Researcher: The target is a bacterial IS200/IS605 family transposase: MGLKRTSHAVYDTKYHLVWAPKYRKWILRGEIRKRAEEIFREIAEHHEFEIDTVEIAADHVHIFLSFPPRYSIAKVVGMLKGISASVIFKEYPEVKKELWGGEFWEDGYFARTVGDKVTVELIRK

The starting nanobody, numbered sequentially, is: QVQLVESGGGLVQAGDSLRLACAASGITDPGYQMGWFRQAPGKEREYIARIQYRESRIYYADSVKGRYTISRDNAKNTAYLQMNSLKPEDTANYYCAAWVFVEVGGESYLTIYWGQGTQVTVSS

A model of the two together, with the target as the first chain:
């Protein structure tokens, strides 16, 4: 017979986030690429994001994840990009010196939901 | 307030071993990481080792891999760096570091705190 349940299911909407490195050369250094992924996963662990996949290449970053509803997409992207850049600059001072003006990632990002419904946003920062 | 206090630096001969310790206090993030940087005269600071709090995941820079071992004692909030087969090019000021998530005004940061440094000098 039926299970009668009051469900307070919070849909864990999955997002596909995309942005790009400002300069290819830093990502081509494998230790920096690996460190960027580690930082994304550290942020996720601390803030209860659930990362499905991370792909970092010289011309793109793709992250598939979910996060609690208290976070906006803009906030999550800002944290991932901002924290990782800040930490990498401190760990690798040579990167900071060559990036006069201080950008590790390109401005902007794309985001969409994953599933039957797709929403594409281009948000300039 | 976060404090990191290094100890164990000194003058040694090439081939010797040395063990550094770093005692941490004032950290509120239960998942903080600890690690070591070094800075030789006239050079940029070099990130050399890191150890996570709850996992055995460990990083070593290629320049020290195989010769240095990082460990931690969470009951004492202390990280250790065992340095073996020391070379003159290992001469540097060694800094303990902690990676700590902090929240200020609703914004999240991953802040790196630094110790005062302890000098390691390796004579040939």
């Amino acid at each position: 017979m039926g299970l009668k349940r009051t469900s307070h299911a919070v849909y864990d909407t999955k997002y596909h986030l995309v942005w790009a490195p400002k300069y290819r050369k830093w990502i081509l250094r494998g230790e920096i690429r690996k460190r960027a992924e580690e930082i994304f996963r550290e942020i996720a662990e601390h803030h209860e994001f659930e990362i499905d996949t991370v792909e970092i290449a010289a011309d793109h970053v793709h992250i598939f994840l979910s996060f609690p509803p208290r976070y906006s997409i803009a906030k999550v992207v800002g944290m991932l990009k901002g924290i990782s850049a800040s930490v990498i600059f401190k760990e690798y001072p040579e990167v900071k010196k060559e990036l006069w003006g201080g950008e590790f990632w390109e401005d902007g990002y794309f985001a969409r939901t994953v599933g039957d419904k797709v929403t594409v946003e281009l948000i300039r920062k | 307030q976060v404090q990191l206090v290094e100890s164990g630096g000194g003058l040694v001969q090439a081939g010797d071993s040395l063990r550094l310790a770093c005692a941490a206090s004032g950290i509120t993030d239960p998942g903080y990481q600890m690690g070591w940087f070094r800075q030789a005269p006239g050079k940029e600071r070099e990130y050399i080792a890191r150890i996570q709090y709850r996992e055995s995941r460990i990083y070593y820079a290629d320049s020290v891999k195989g010769r240095y071992t990082i460990s931690r004692d969470n009951a004492k909030n202390t990280a250790y760096l065992q340095m073996n087969s020391l070379k003159p090019e290992d001469t540097a000021n060694y800094y303990c570091a902690a990676w700590v998530f902090v929240e200020v005004g609703g914004e999240s940061y991953l802040t790196i705190y630094w110790g005062q440094g302890t000098q390691v000098t390796v004579s040939s």

Modeller: All structures and binding effects here are model predictions, so experiments could show something different.

Researcher: What does serine 108 to tyrosine do in the binder's CDR3?

Modeller: It is computed to be strongly unfavorable. Ser108 hydrogen-bonds to the target's His47, whereas the tyrosine variant has no reliable placement. The ring may be too bulky here.

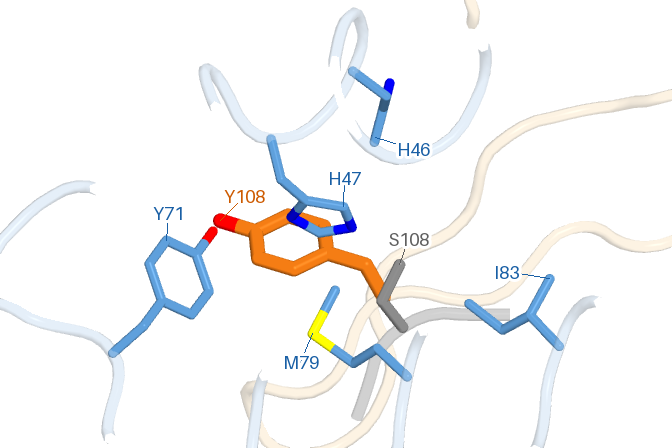
Serine 108 to tyrosine, overlaid on the earlier pose near His46 and His47, with the old side chain gray, the new orange and target residues blue. These views use one predicted model apiece and draw its polar contacts as dashes; only those that persist from model to model count as bonds in the text.

Researcher: And phenylalanine 101 to threonine, also in CDR3?

Modeller: That variant is a far poorer predicted binder. Phe101 rests against the target's helical Glu42, Ile43 and His46. Threonine probably covers too little of that surface, and the pose becomes uncertain.

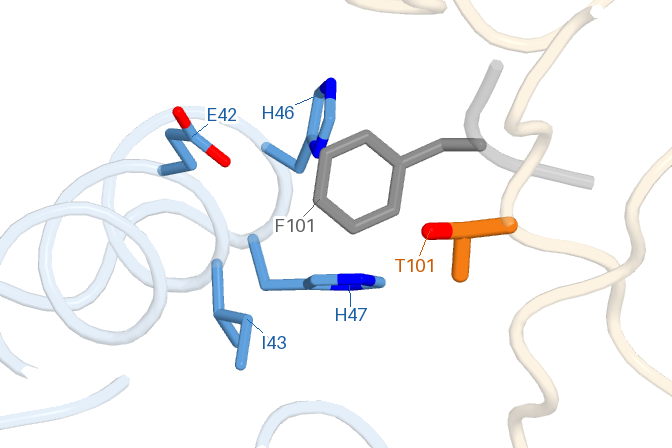
Phenylalanine 101 to threonine, near Glu42, Ile43 and His46.

Researcher: What about isoleucine 112 to valine, further along that loop?

Modeller: It underperforms in silico. Both residues lie against the target's Lys90, and the binder even gains contacts elsewhere, so the contacts don't explain the decline.

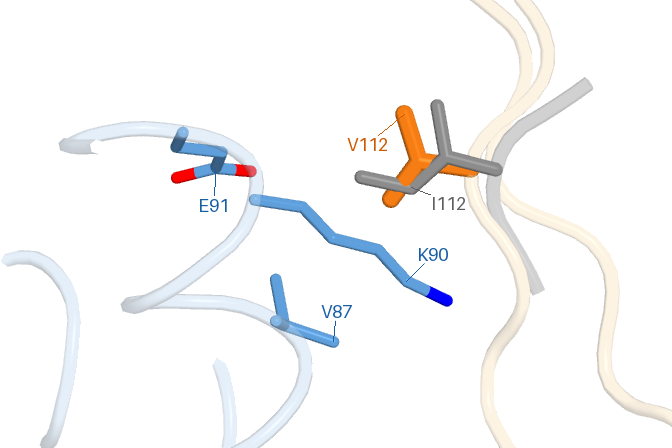
Isoleucine 112 to valine, near Val87, Lys90 and Glu91.

Researcher: How does glutamate 55 to tyrosine fare in CDR2?

Modeller: It is predicted to bind more tightly and becomes the current lead. Glu55 sits near the target's Glu45, which is also negative. Tyrosine packs against that residue instead, plausibly replacing repulsion with useful contact.

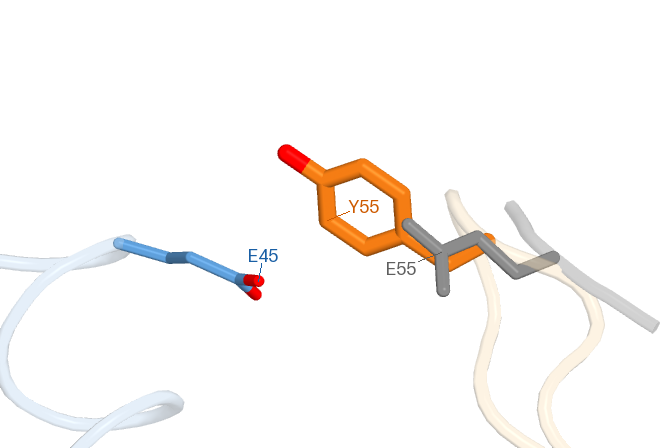
Glutamate 55 to tyrosine, beside Glu45.

Researcher: Suppose we combine aspartate 29 to glutamine and glutamine 33 to tyrosine in CDR1 with tyrosine 59 to phenylalanine in CDR2?

Modeller: The variant is level with the current lead by the score and isn't kept. Tyr33 trades a hydrogen bond to the target's Glu42 for packing there and a hydrogen bond to Glu45. Positions 29 and 59 lose marginal contacts with the target's His46 and Tyr92, respectively. Individual effects can't be separated.

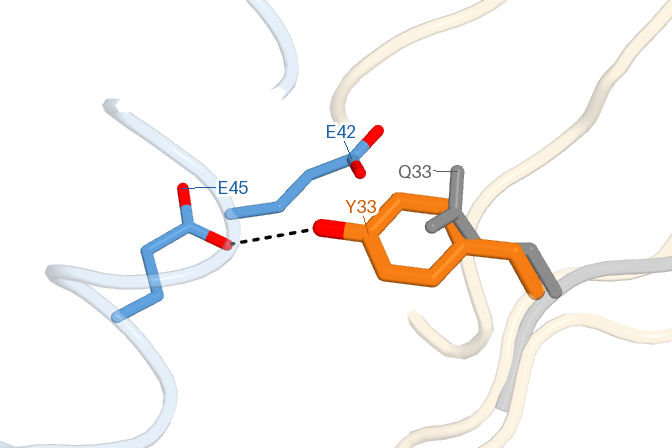
Glutamine 33 to tyrosine, near Glu42 and Glu45.

Researcher: And aspartate 29 to glycine alone?

Modeller: Predicted binding is essentially unchanged, so Asp29 stays. It only grazes the target's His46, and glycine makes no lasting contact, suggesting this side chain contributes little.

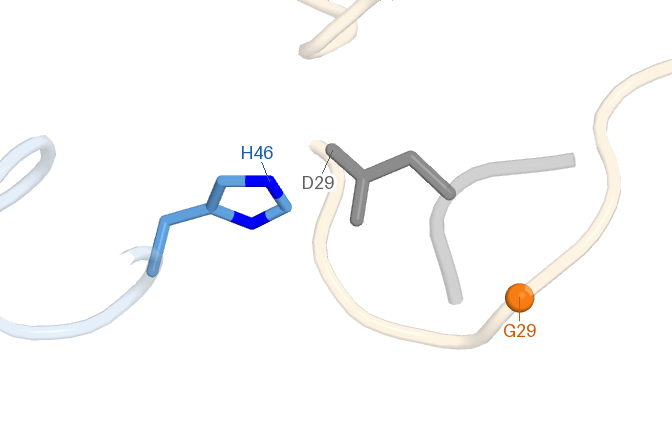
Aspartate 29 to glycine, near His46.

Researcher: What happens with arginine 50 to tyrosine in CDR2?

Modeller: It is predicted to bind much more weakly, with no dependable pose. Arg50 lies against the target's Arg35 despite their like charges and forms a salt bridge with Glu38, which neutral tyrosine cannot reproduce.

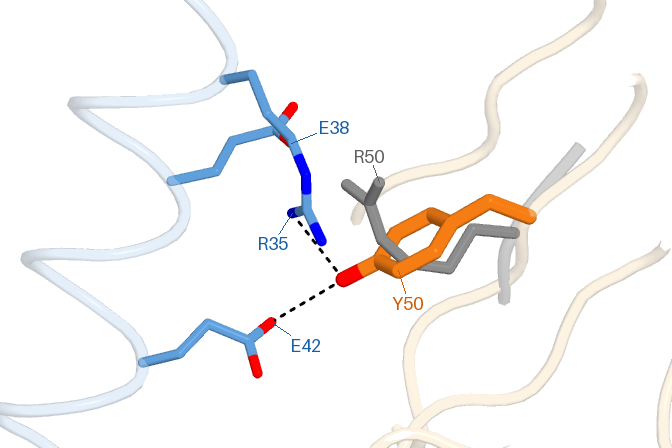
Arginine 50 to tyrosine, near Arg35, Glu38 and Glu42.

Researcher: How about phenylalanine 101 to methionine?

Modeller: This is far inferior by the score, and its placement is unresolved. Methionine is hydrophobic but flexible, so the target's Glu42, Ile43 and His46 may need a broad, rigid ring.

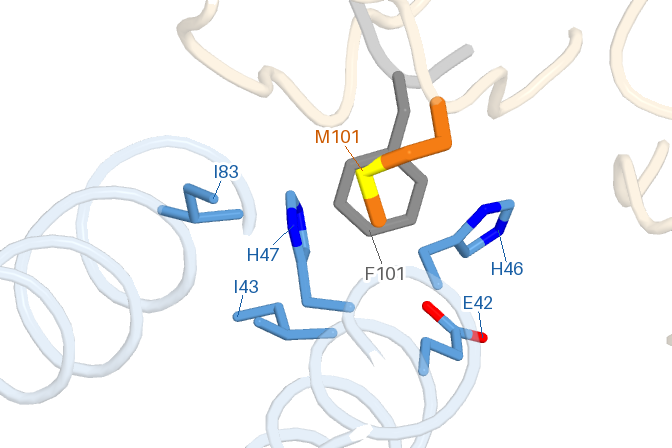
Phenylalanine 101 to methionine, near Glu42, Ile43, His46 and Ile83.

Researcher: And arginine 50 to histidine?

Modeller: It underperforms badly in silico and yields no trustworthy pose. Histidine is shorter and mostly uncharged, so it probably cannot maintain the salt bridge to the target's Glu38.

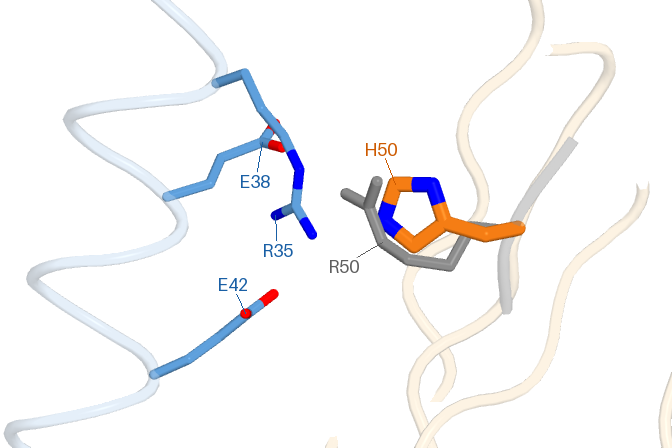
Arginine 50 to histidine, overlaid on the earlier pose near Arg35, Glu38 and Glu42.

Researcher: What does leucine 110 to arginine do in CDR3?

Modeller: The substitution is computed to be highly unfavorable. Leu110 covers the target's Ile83 and Val87, a hydrophobic patch where burying a charge would likely be costly. The arginine variant cannot be placed reliably.

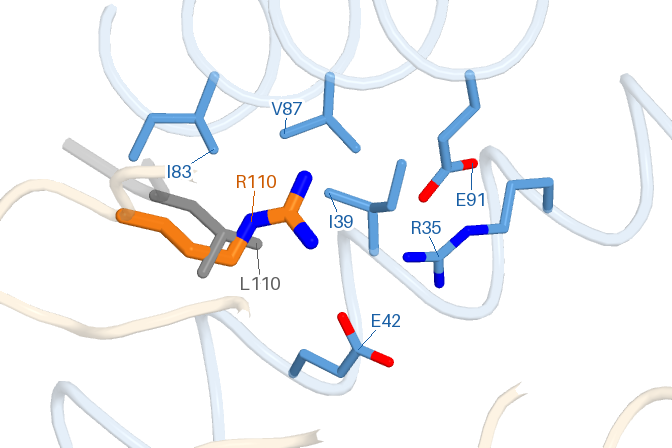
Leucine 110 to arginine, overlaid on the earlier pose near Ile83 and Val87.

Researcher: What about arginine 50 to glutamate?

Modeller: It is a poorer predicted binder, though less severely than with tyrosine or histidine. Glu50 forms a salt bridge with the target's Arg35, but gives up Glu38 and sits near the like-charged Glu42. The binder's Gln33 loses its hydrogen bond to Glu42, and Tyr47 shifts from the target's Glu91 and Tyr92 to Arg35. This mixed-charge patch seems to prefer a charged partner, especially arginine.

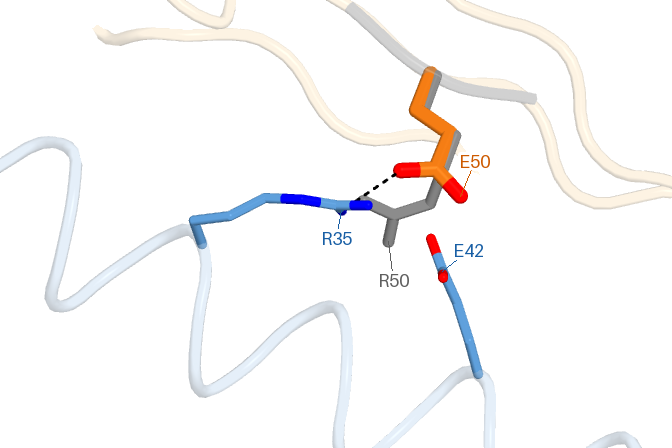
Arginine 50 to glutamate, near Arg35 and Glu42, with the old binder overlaid on the new pose.

Researcher: And glutamine 52 to arginine, nearby in CDR2?

Modeller: It is inferior by the score. Gln52 only brushes the target's Glu42, while arginine gains a salt bridge to Glu45. That apparent gain leaves the result unexplained.

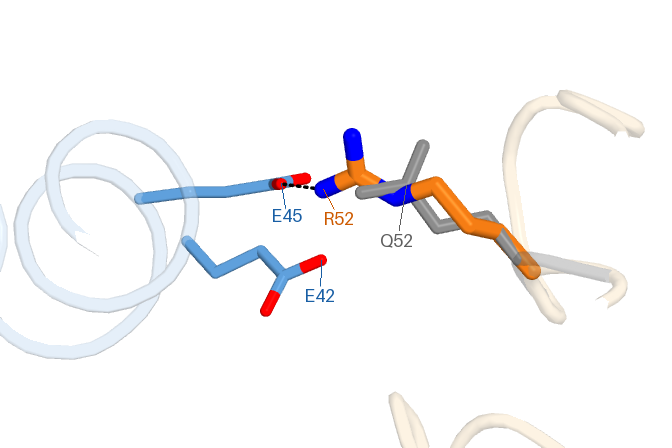
Glutamine 52 to arginine, near Glu42 and Glu45.

Researcher: How does tryptophan 99 to arginine fare in CDR3?

Modeller: Much weaker binding is predicted, with no convincing pose. Trp99 both packs against and hydrogen-bonds to the target's Glu91. Arginine could complement that charge, but presumably cannot replace the ring's fit.

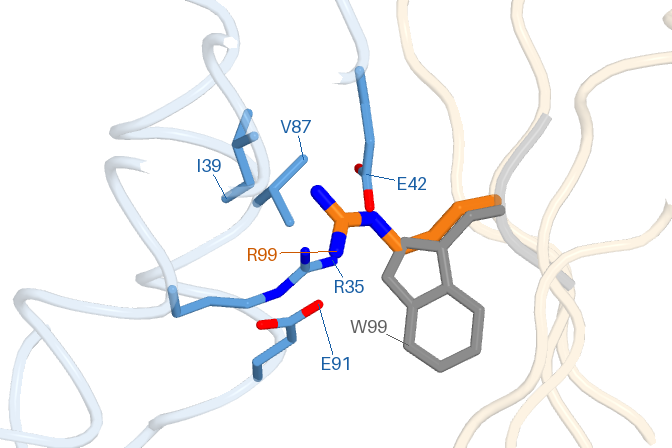
Tryptophan 99 to arginine, overlaid on the earlier pose near Val87 and Glu91.

Researcher: And phenylalanine 101 to tryptophan?

Modeller: It outperforms the current lead in silico and replaces it. Trp101 keeps the target's Ile43 and His46, leaves Glu42 and reaches Ile83. The binder's Gly106 and Ser108 lose their hydrogen bonds, and Leu110 no longer covers Ile83, but the larger ring apparently more than compensates.

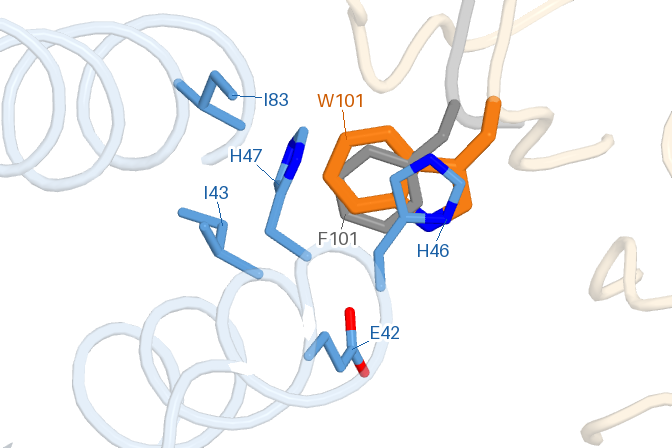
Phenylalanine 101 to tryptophan, near Glu42, Ile43, His46 and Ile83.

Researcher: With Trp101 present, what does serine 108 to tyrosine do?

Modeller: It is computed to be unfavorable, though less so than before. Serine now only skims the target's His46, His47 and Ile83, while tyrosine packs against the histidines. Those added contacts don't account for the decline.

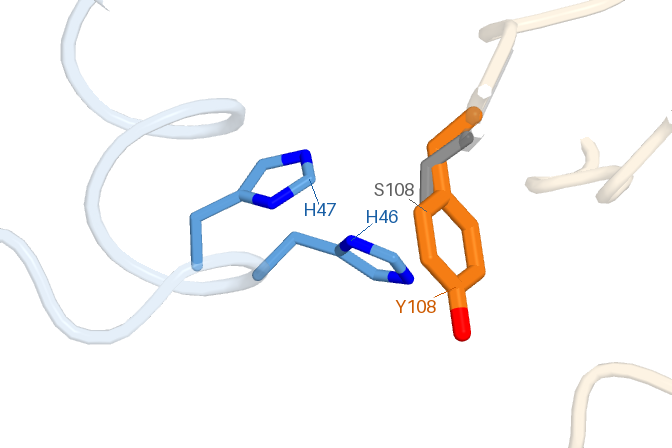
Serine 108 to tyrosine, beside His46 and His47.

Researcher: What about glutamine 52 to asparagine, with glutamate 103 to aspartate and glutamate 107 to histidine in CDR3?

Modeller: The combination is a better predicted binder and becomes the current lead. Asp103 packs against and hydrogen-bonds to the target's His46, which glutamate only grazed. Asn52 has no persistent contact, and His107 gives up a salt bridge to the target's Lys75. Trp101 regains Glu42, and the Gly106 and Ser108 hydrogen bonds return. CDR3 may seat better, but no single substitution can be credited.

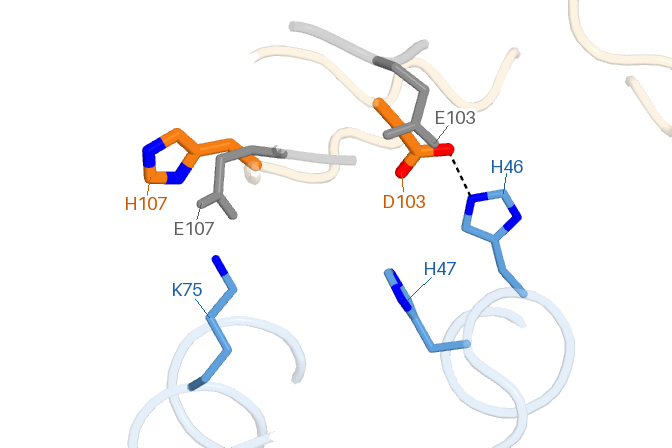
Glutamate 103 to aspartate and glutamate 107 to histidine, near His46, His47 and Lys75.

Researcher: And glutamine 33 to arginine, serine 108 to histidine and leucine 110 to valine together?

Modeller: That variant is far inferior by the score and lacks a credible pose. The original residues hydrogen-bond to the target's Glu42 and His47 and pack against Val87, respectively. Disturbing any of these could be responsible.

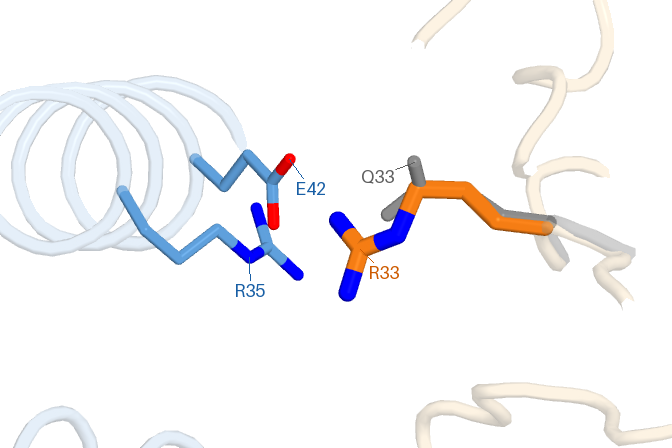
Glutamine 33 to arginine, overlaid on the earlier pose near Arg35 and Glu42.

Researcher: What does tryptophan 101 to threonine do?

Modeller: It is predicted to bind far more weakly, with its position uncertain. Trp101 spans the target's Glu42, Ile43, His46 and Ile83, probably too wide a surface for threonine.

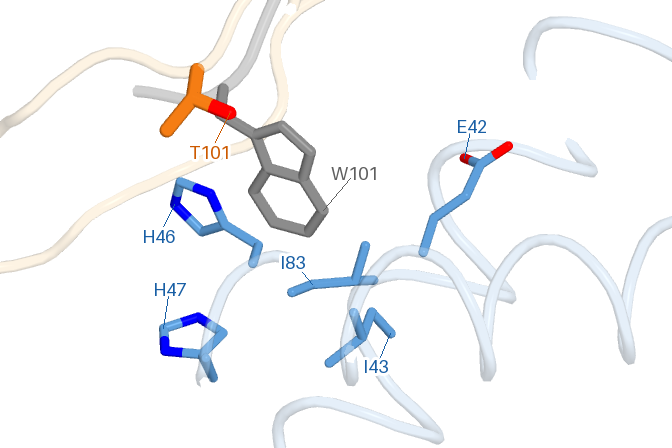
Tryptophan 101 to threonine, overlaid on the earlier pose near Glu42, Ile43, His46 and Ile83.

Researcher: Which design is best overall?

Modeller: The one carrying Asn52, Tyr55, Trp101, Asp103 and His107. It is a far better predicted binder than the start, with a confidently modelled interface: QVQLVESGGGLVQAGDSLRLACAASGITDPGYQMGWFRQAPGKEREYIARINYRYSRIYYADSVKGRYTISRDNAKNTAYLQMNSLKPEDTANYYCAAWVWVDVGGHSYLTIYWGQGTQVTVSS

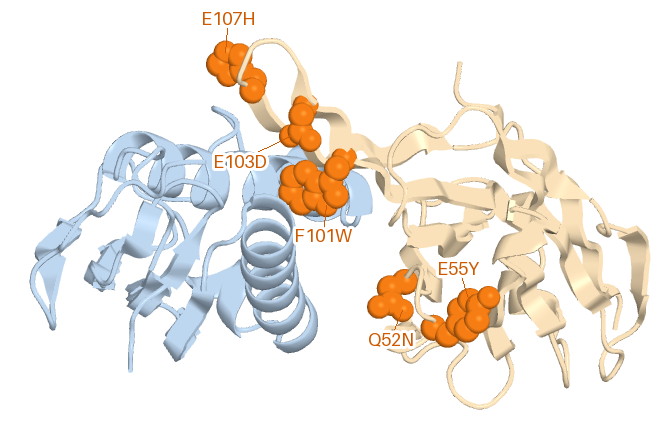
The final complex, with the target pale blue, the binder pale orange and changed side chains as orange spheres.

Researcher: What does this target want from a binder?

Modeller: The predictions favor a large aromatic at binder position 101, preferably tryptophan, against the target's helices around Ile43, His46 and Ile83. They also favor Trp99 at the target's Glu91, Leu110 on Val87, Ile112 on Lys90, and a small polar Ser108 at His47. The binder's framework adds support, with Phe37 and Tyr47 on Glu91 and Glu44 pairing with Lys97.

Along the target's acidic stretch, they favor Arg50 pairing with Glu38 and Glu42, and tyrosine over glutamate at binder position 55, near Glu45. They disfavor nonaromatic residues at 101, rings at 50 or 108, and arginine at 99 or 110. An extra salt bridge, as with Arg52, does not by itself ensure tighter predicted binding.